The target was a hydrolase protein from Rhizobiaceae, and the binder was a nanobody, with residues in both numbered sequentially along the chain shown.

Target sequence: MFADDGKLLTRYDKRYLSSSELGGWYTPGLQPVTFQVDDYRFGCAVCIESQFPEIFAEYERLGVDAVLFSSYGIPPHFQIALQAHAGLNCVWVAAATPAQAAHEGAGGVIGPDGRWISRGSEALEPSLAVAMLDRADPAYEIPLQRARPWRAKARQGDIYREKLVDDPRSVDRSGY

Starting nanobody: EVQLVESGGGLVQAGGSLRLSCVASGIDFEFARLAWYRQPPGNERDWVATILYEVGTYADSVKGRFTVSRDNAKNTLYLQMNSLEPEDTATYYCWDDANKIWGQGTLVTVSS

Everything that follows, structures and outcomes alike, was computed by a structure prediction model, and none of it has been tested at the bench.

The first variant carried D97W, in CDR3. Asp97 of the nanobody had made a hydrogen bond to the target's Gln145, on a helix. Would a large aromatic do more there than a small acid? The predicted effect was positive, by a clear margin, and D97W became the current lead. Trp97 packed on the target's Arg135, Ala136 and Gln145, so it probably gained by covering more surface than Asp97 had. Elsewhere, the binder's Thr50 now packed on the target's Asp39, and the binder's Lys100 formed a salt bridge with the target's Glu141.

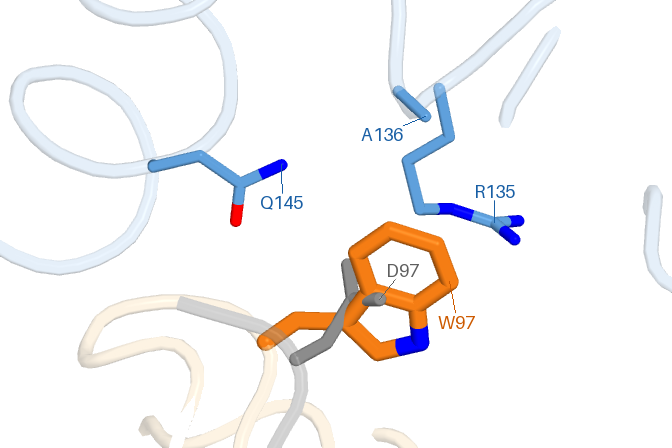
D97W, with the old side chain in gray, the new one in orange, and the target's Arg135, Ala136 and Gln145 in blue. In every panel, a dashed line is a polar contact in that particular model; a bond that most other predictions lack is treated as absent in the text.

Next came Y53W, in CDR2. In the current lead, Tyr53 hydrogen-bonded to the target's Glu60 and packed against Glu60, Arg61, Gly63 and Ala152. Tryptophan would keep an aromatic ring but lose the hydroxyl. The change was predicted to weaken binding severely, and D97W alone stayed in the lead. The model no longer placed the nanobody with any confidence, so there were no new contacts to read. A likely reason is the lost hydroxyl, since tryptophan cannot replace that polar group.

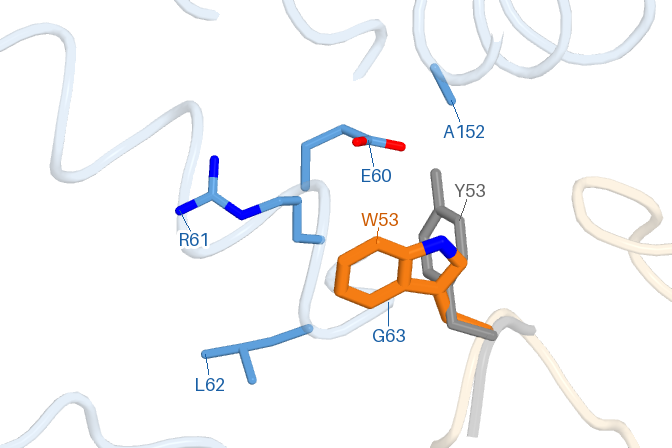
Y53W laid onto the current lead's pose, with the target's Glu60, Arg61, Leu62, Gly63 and Ala152.

The third variant was F31R, in CDR1. Phe31 had packed on four target residues, Pro149, Ala152, Lys153 and Gln156, all along a helical stretch. Arginine is long and charged where phenylalanine is flat and greasy. Predicted binding was far weaker, and the lead did not move. With no reliable placement of Arg31, the contacts could not show what it did instead. The loss of the aromatic ring from this patch probably mattered.

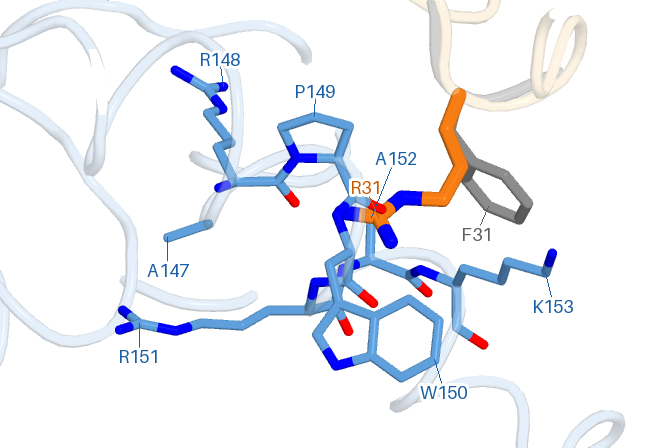
F31R laid onto the current lead's pose, with target residues Ala147 to Lys153, including Pro149 and Ala152.

Still in CDR1, D28Y replaced an acid with an aromatic. Asp28 had packed on the target's Lys153 and paired with it in a salt bridge. The nanobody was predicted to bind much worse with tyrosine there, so the change was dropped. The modelled interface became unreliable. Tyrosine has no negative charge to offer Lys153, and the missing salt bridge is the simplest explanation.

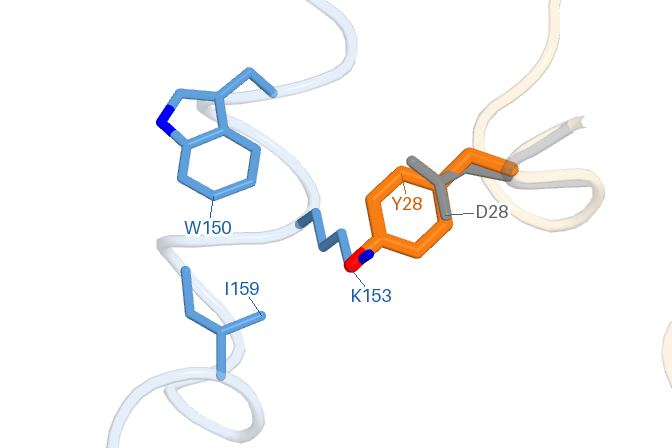
D28Y laid onto the current lead's pose, with the target's Trp150, Lys153 and Ile159.

Then K100N, back in CDR3. Lys100 was the residue that had picked up a salt bridge with the target's Glu141 when Trp97 came in. Asparagine is polar but uncharged. Predicted affinity decreased sharply, and Lys100 was kept. No trustworthy pose came back for Asn100. It could not have kept the salt bridge, which may be part of the story. But the starting nanobody had been modelled without that bridge, so the contacts don't fully explain so large a drop.

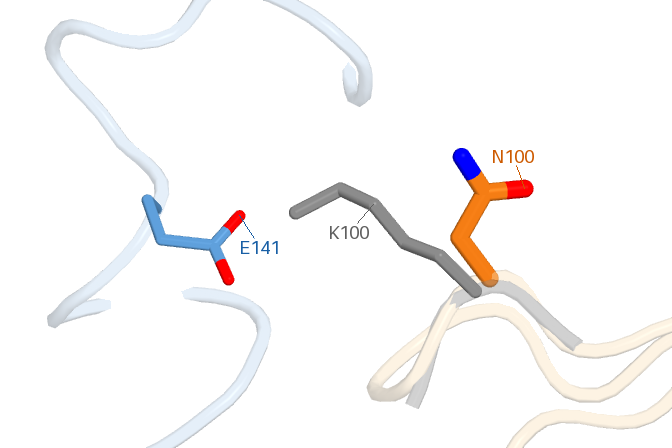
K100N laid onto the current lead's pose, with the target's Glu141.

L52M turned to CDR2, where Leu52 packed on the target's Gly63. Methionine is also hydrophobic, but longer and more flexible. The predicted effect was negative, though this time the drop was moderate, and the lead stood. The complex could still be modelled: Met52 kept Gly63 and also reached the target's Arg148. Meanwhile, Thr50 lost its packing on the target's Asp39, and Tyr53 lost its packing on Gly63. The longer side chain may have disturbed its neighbors, costing more than the new contact returned.

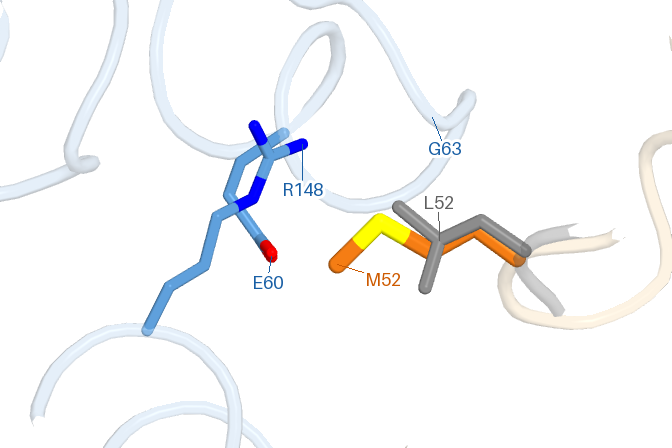
L52M, with the target's Glu60, Gly63 and Arg148.

F31I came next, at the position that packed on the target's Pro149, Ala152, Lys153 and Gln156. Isoleucine is hydrophobic like phenylalanine, but branched and without a ring. Was greasiness enough? By the model's account it was not: predicted binding was far weaker, and Phe31 remained. The model again failed to settle on a dependable interface. Since isoleucine kept the hydrophobic character, the missing ring is the likelier culprit.

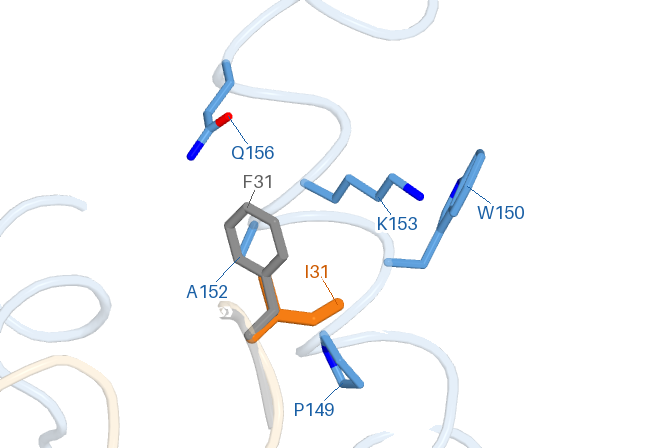
F31I laid onto the current lead's pose, with the target's Pro149, Trp150, Ala152, Lys153 and Gln156.

In R33D, a CDR1 residue had its charge reversed. Arg33 had formed a salt bridge with the target's Asp65 and packed on the target's Arg135, while sitting close to two like charges, Arg135 and Arg148. An acid would lose one partner and might find others. The change was predicted to weaken binding by a wide margin, and it was not carried forward. Asp33 had no confidently modelled contacts. The likely problem is that it put a negative charge near Asp65, where there had been an attraction.

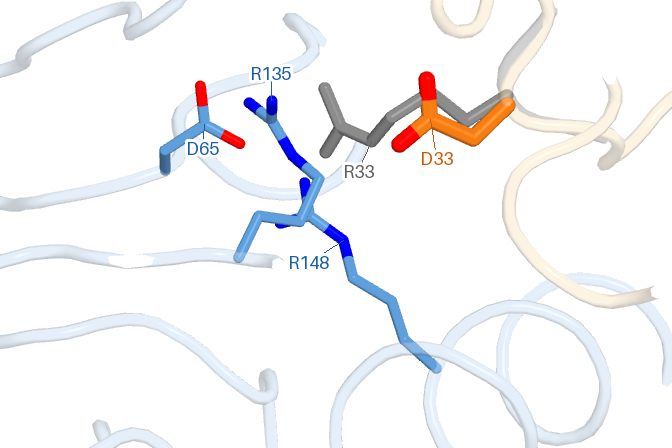
R33D laid onto the current lead's pose, with the target's Asp65, Arg135 and Arg148.

The following variant, F31E, put an acid where Phe31 had covered Pro149, Ala152, Lys153 and Gln156 of the target. With Lys153 nearby, a negative charge might look attractive on paper. Yet predicted affinity fell steeply, and the current lead was unchanged. The modelled position of the nanobody could not be trusted. If Glu31 did find Lys153, that evidently did not make up for the lost aromatic packing.

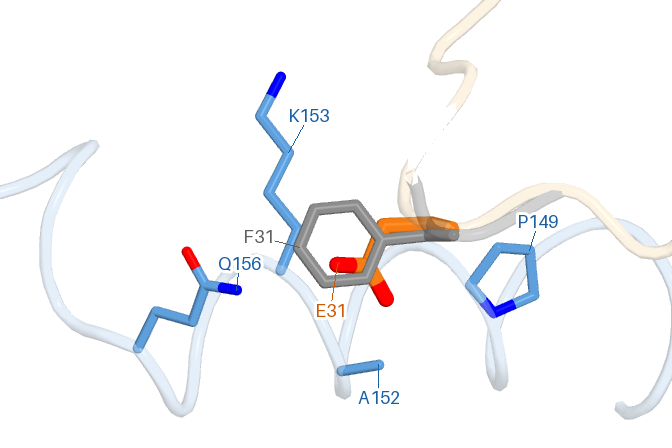
F31E laid onto the current lead's pose, with the target's Pro149, Ala152, Lys153 and Gln156.

F31L tested another hydrophobic side chain against the same four target residues, Pro149, Ala152, Lys153 and Gln156. Leucine is flexible and fairly large, but not aromatic. The variant was predicted to bind much worse than the current lead, which kept its phenylalanine. Here too, the model gave no interface worth interpreting. Leucine's greasy surface was apparently no substitute for a flat ring.

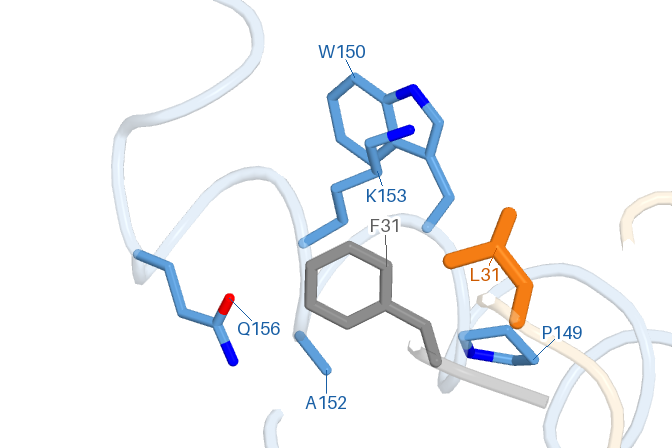
F31L, with the target's Pro149, Trp150, Ala152, Lys153 and Gln156.

V55K moved to the far part of CDR2. Val55 packed on the target's Arg41, which sits on a strand. Lysine would add length and a positive charge. Predicted binding was much weaker, and valine stayed. Lys55 came without a pose firm enough to give contacts. Bringing a second positive charge up to Arg41 would be expected to cause repulsion, and that is a reasonable guess at the cause.

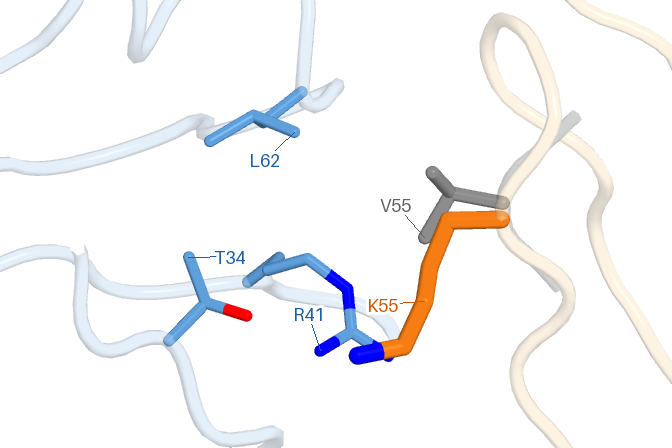
V55K laid onto the current lead's pose, with the target's Thr34, Arg41 and Leu62.

A98V was a small change in CDR3, beside Trp97. In the current lead, Ala98 made only marginal contact with the target's Glu141 and Gln145. Valine adds a little hydrophobic bulk. The predicted effect was strongly negative, and the change was set aside. The model lost its confidence in how the two proteins met. Such slight contacts don't explain so large a fall; the extra bulk may simply not have fitted, but that is only a possibility.

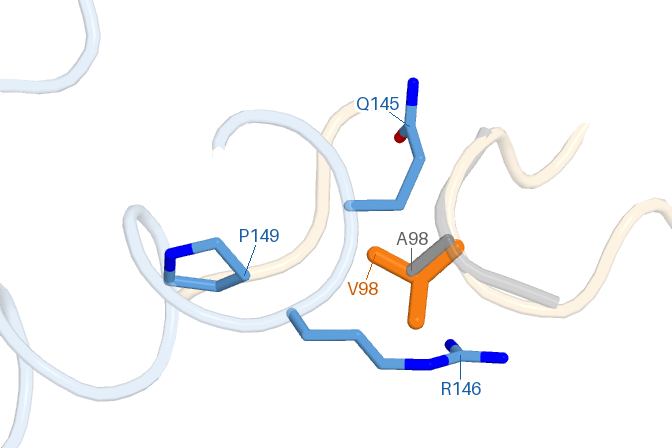
A98V laid onto the current lead's pose, with the target's Gln145, Arg146 and Pro149.

With Y53K, lysine took the place of the tyrosine that hydrogen-bonded to the target's Glu60 and packed on Glu60, Arg61, Gly63 and Ala152. A positive charge could in principle suit Glu60, though Arg61 is close by. The outcome was a large predicted loss of affinity, and Tyr53 was retained. No credible interface emerged for Lys53. Lysine has neither tyrosine's ring nor its hydroxyl, and losing both probably outweighed any attraction to Glu60.

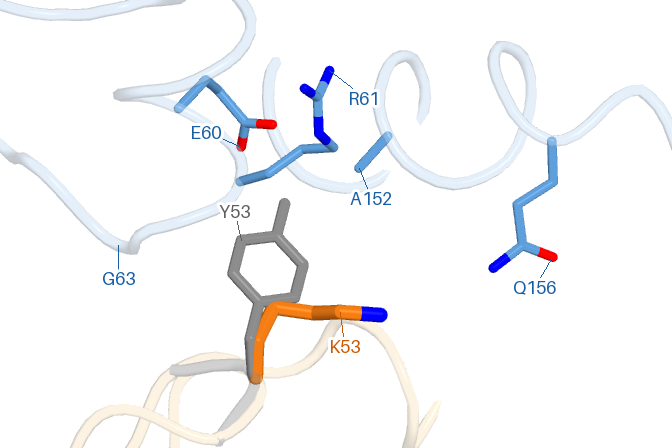
Y53K laid onto the current lead's pose, with the target's Glu60, Arg61, Gly63, Ala152 and Gln156.

L52V returned to the leucine that packed on the target's Gly63, this time with a shorter side chain. Predicted affinity dropped heavily, more than it had with methionine, and Leu52 stayed. Val52 still packed on Gly63, but the surroundings suffered. Thr50 no longer packed on the target's Asp39, Tyr53 no longer packed on Gly63, and Thr57 lost its hydrogen bond to Asp39. Valine's smaller size may have left the neighboring residues less well supported.

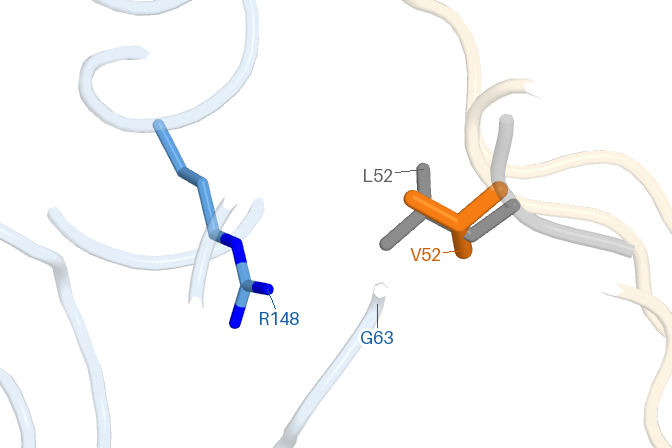
L52V, with the target's Gly63 and Arg148.

The next variant was T57Y, in CDR2. Thr57 packed on the target's Gln36 and hydrogen-bonded to the target's Asp39. Tyrosine keeps a hydroxyl but is much larger. The change was predicted to weaken binding greatly, and threonine held its place in the lead. The model could not position the altered nanobody with confidence. The added bulk is a plausible cause, because polarity alone was not lost.

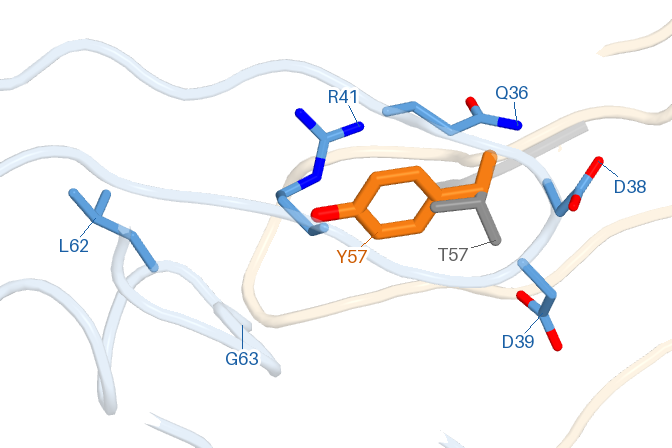
T57Y laid onto the current lead's pose, with the target's Gln36, Asp38, Asp39, Arg41, Leu62 and Gly63.

T57D was tried at the same position, again replacing the threonine that touched Gln36 and Asp39. Aspartate is close to threonine in size but carries a negative charge, and the target has both acids and an arginine nearby. This variant was predicted to bind better, by a clear step, and became the current lead with D97W + T57D. Asp57 kept its packing on Gln36 and formed a salt bridge with the target's Arg41, the likely source of the gain. There were costs: the hydrogen bond to Asp39 was gone, Asp57 sat near the like-charged Asp65, Thr50 lost its packing on Asp39, and the backbone of Gly56 lost its hydrogen bond to Arg41.

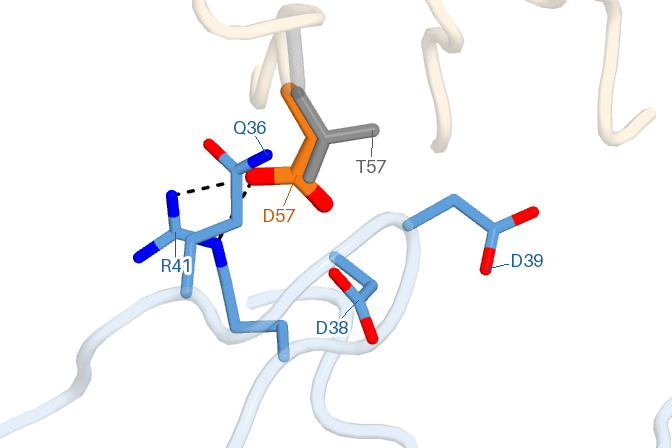
T57D, with the target's Gln36, Asp38, Asp39 and Arg41.

That variant, D97W + T57D, was the best overall. Its predicted binding was far stronger than the starting nanobody's, and its interface was modelled with confidence.

Final nanobody: EVQLVESGGGLVQAGGSLRLSCVASGIDFEFARLAWYRQPPGNERDWVATILYEVGDYADSVKGRFTVSRDNAKNTLYLQMNSLEPEDTATYYCWDWANKIWGQGTLVTVSS

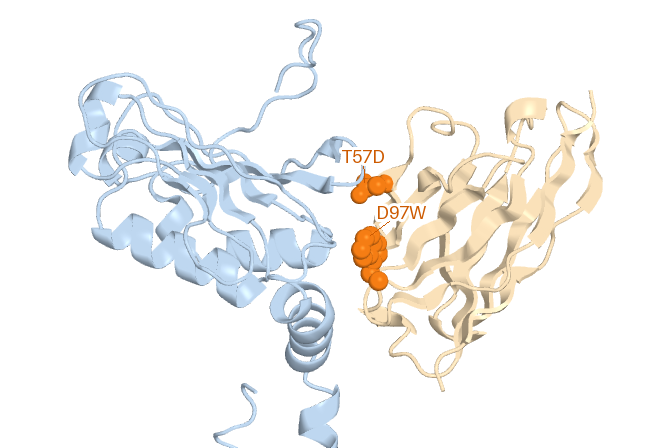
The whole final complex, target in pale blue and nanobody in pale orange, with the changed side chains at 57 and 97 as orange spheres.

So what did this target seem to want from a binder? On its helical side, the predictions favored phenylalanine at 31, over Pro149, Ala152, Lys153 and Gln156. Arginine, glutamate, isoleucine and leucine all failed there, so neither charge nor greasiness replaced the ring. Beside it, an acid at 28 suited Lys153, and tyrosine did not.

Tyrosine at 53 was favored for its ring and hydroxyl together: tryptophan kept only the ring, lysine neither. Leucine at 52 looked finely sized, with methionine worse and valine much worse, even though both still touched Gly63.

Charge had to match its surroundings. Arginine at 33 suited Asp65, and aspartate there did not. Around Arg41, the predictions favored a compact acid at 57 and an uncharged valine at 55; they spoke against lysine at 55 and bulky tyrosine at 57.

In CDR3, a broad aromatic at 97 was favored over Arg135, Ala136 and Gln145. Lysine at 100 was worth keeping opposite Glu141, and alanine at 98 was best left small, though the contacts only partly explained the first and hardly explained the second. Trp47, packed on Asp38 and Asp39, and Tyr58, whose backbone hydrogen-bonded to Gln36, also belonged to the final interface, but neither was varied, so their importance remains open.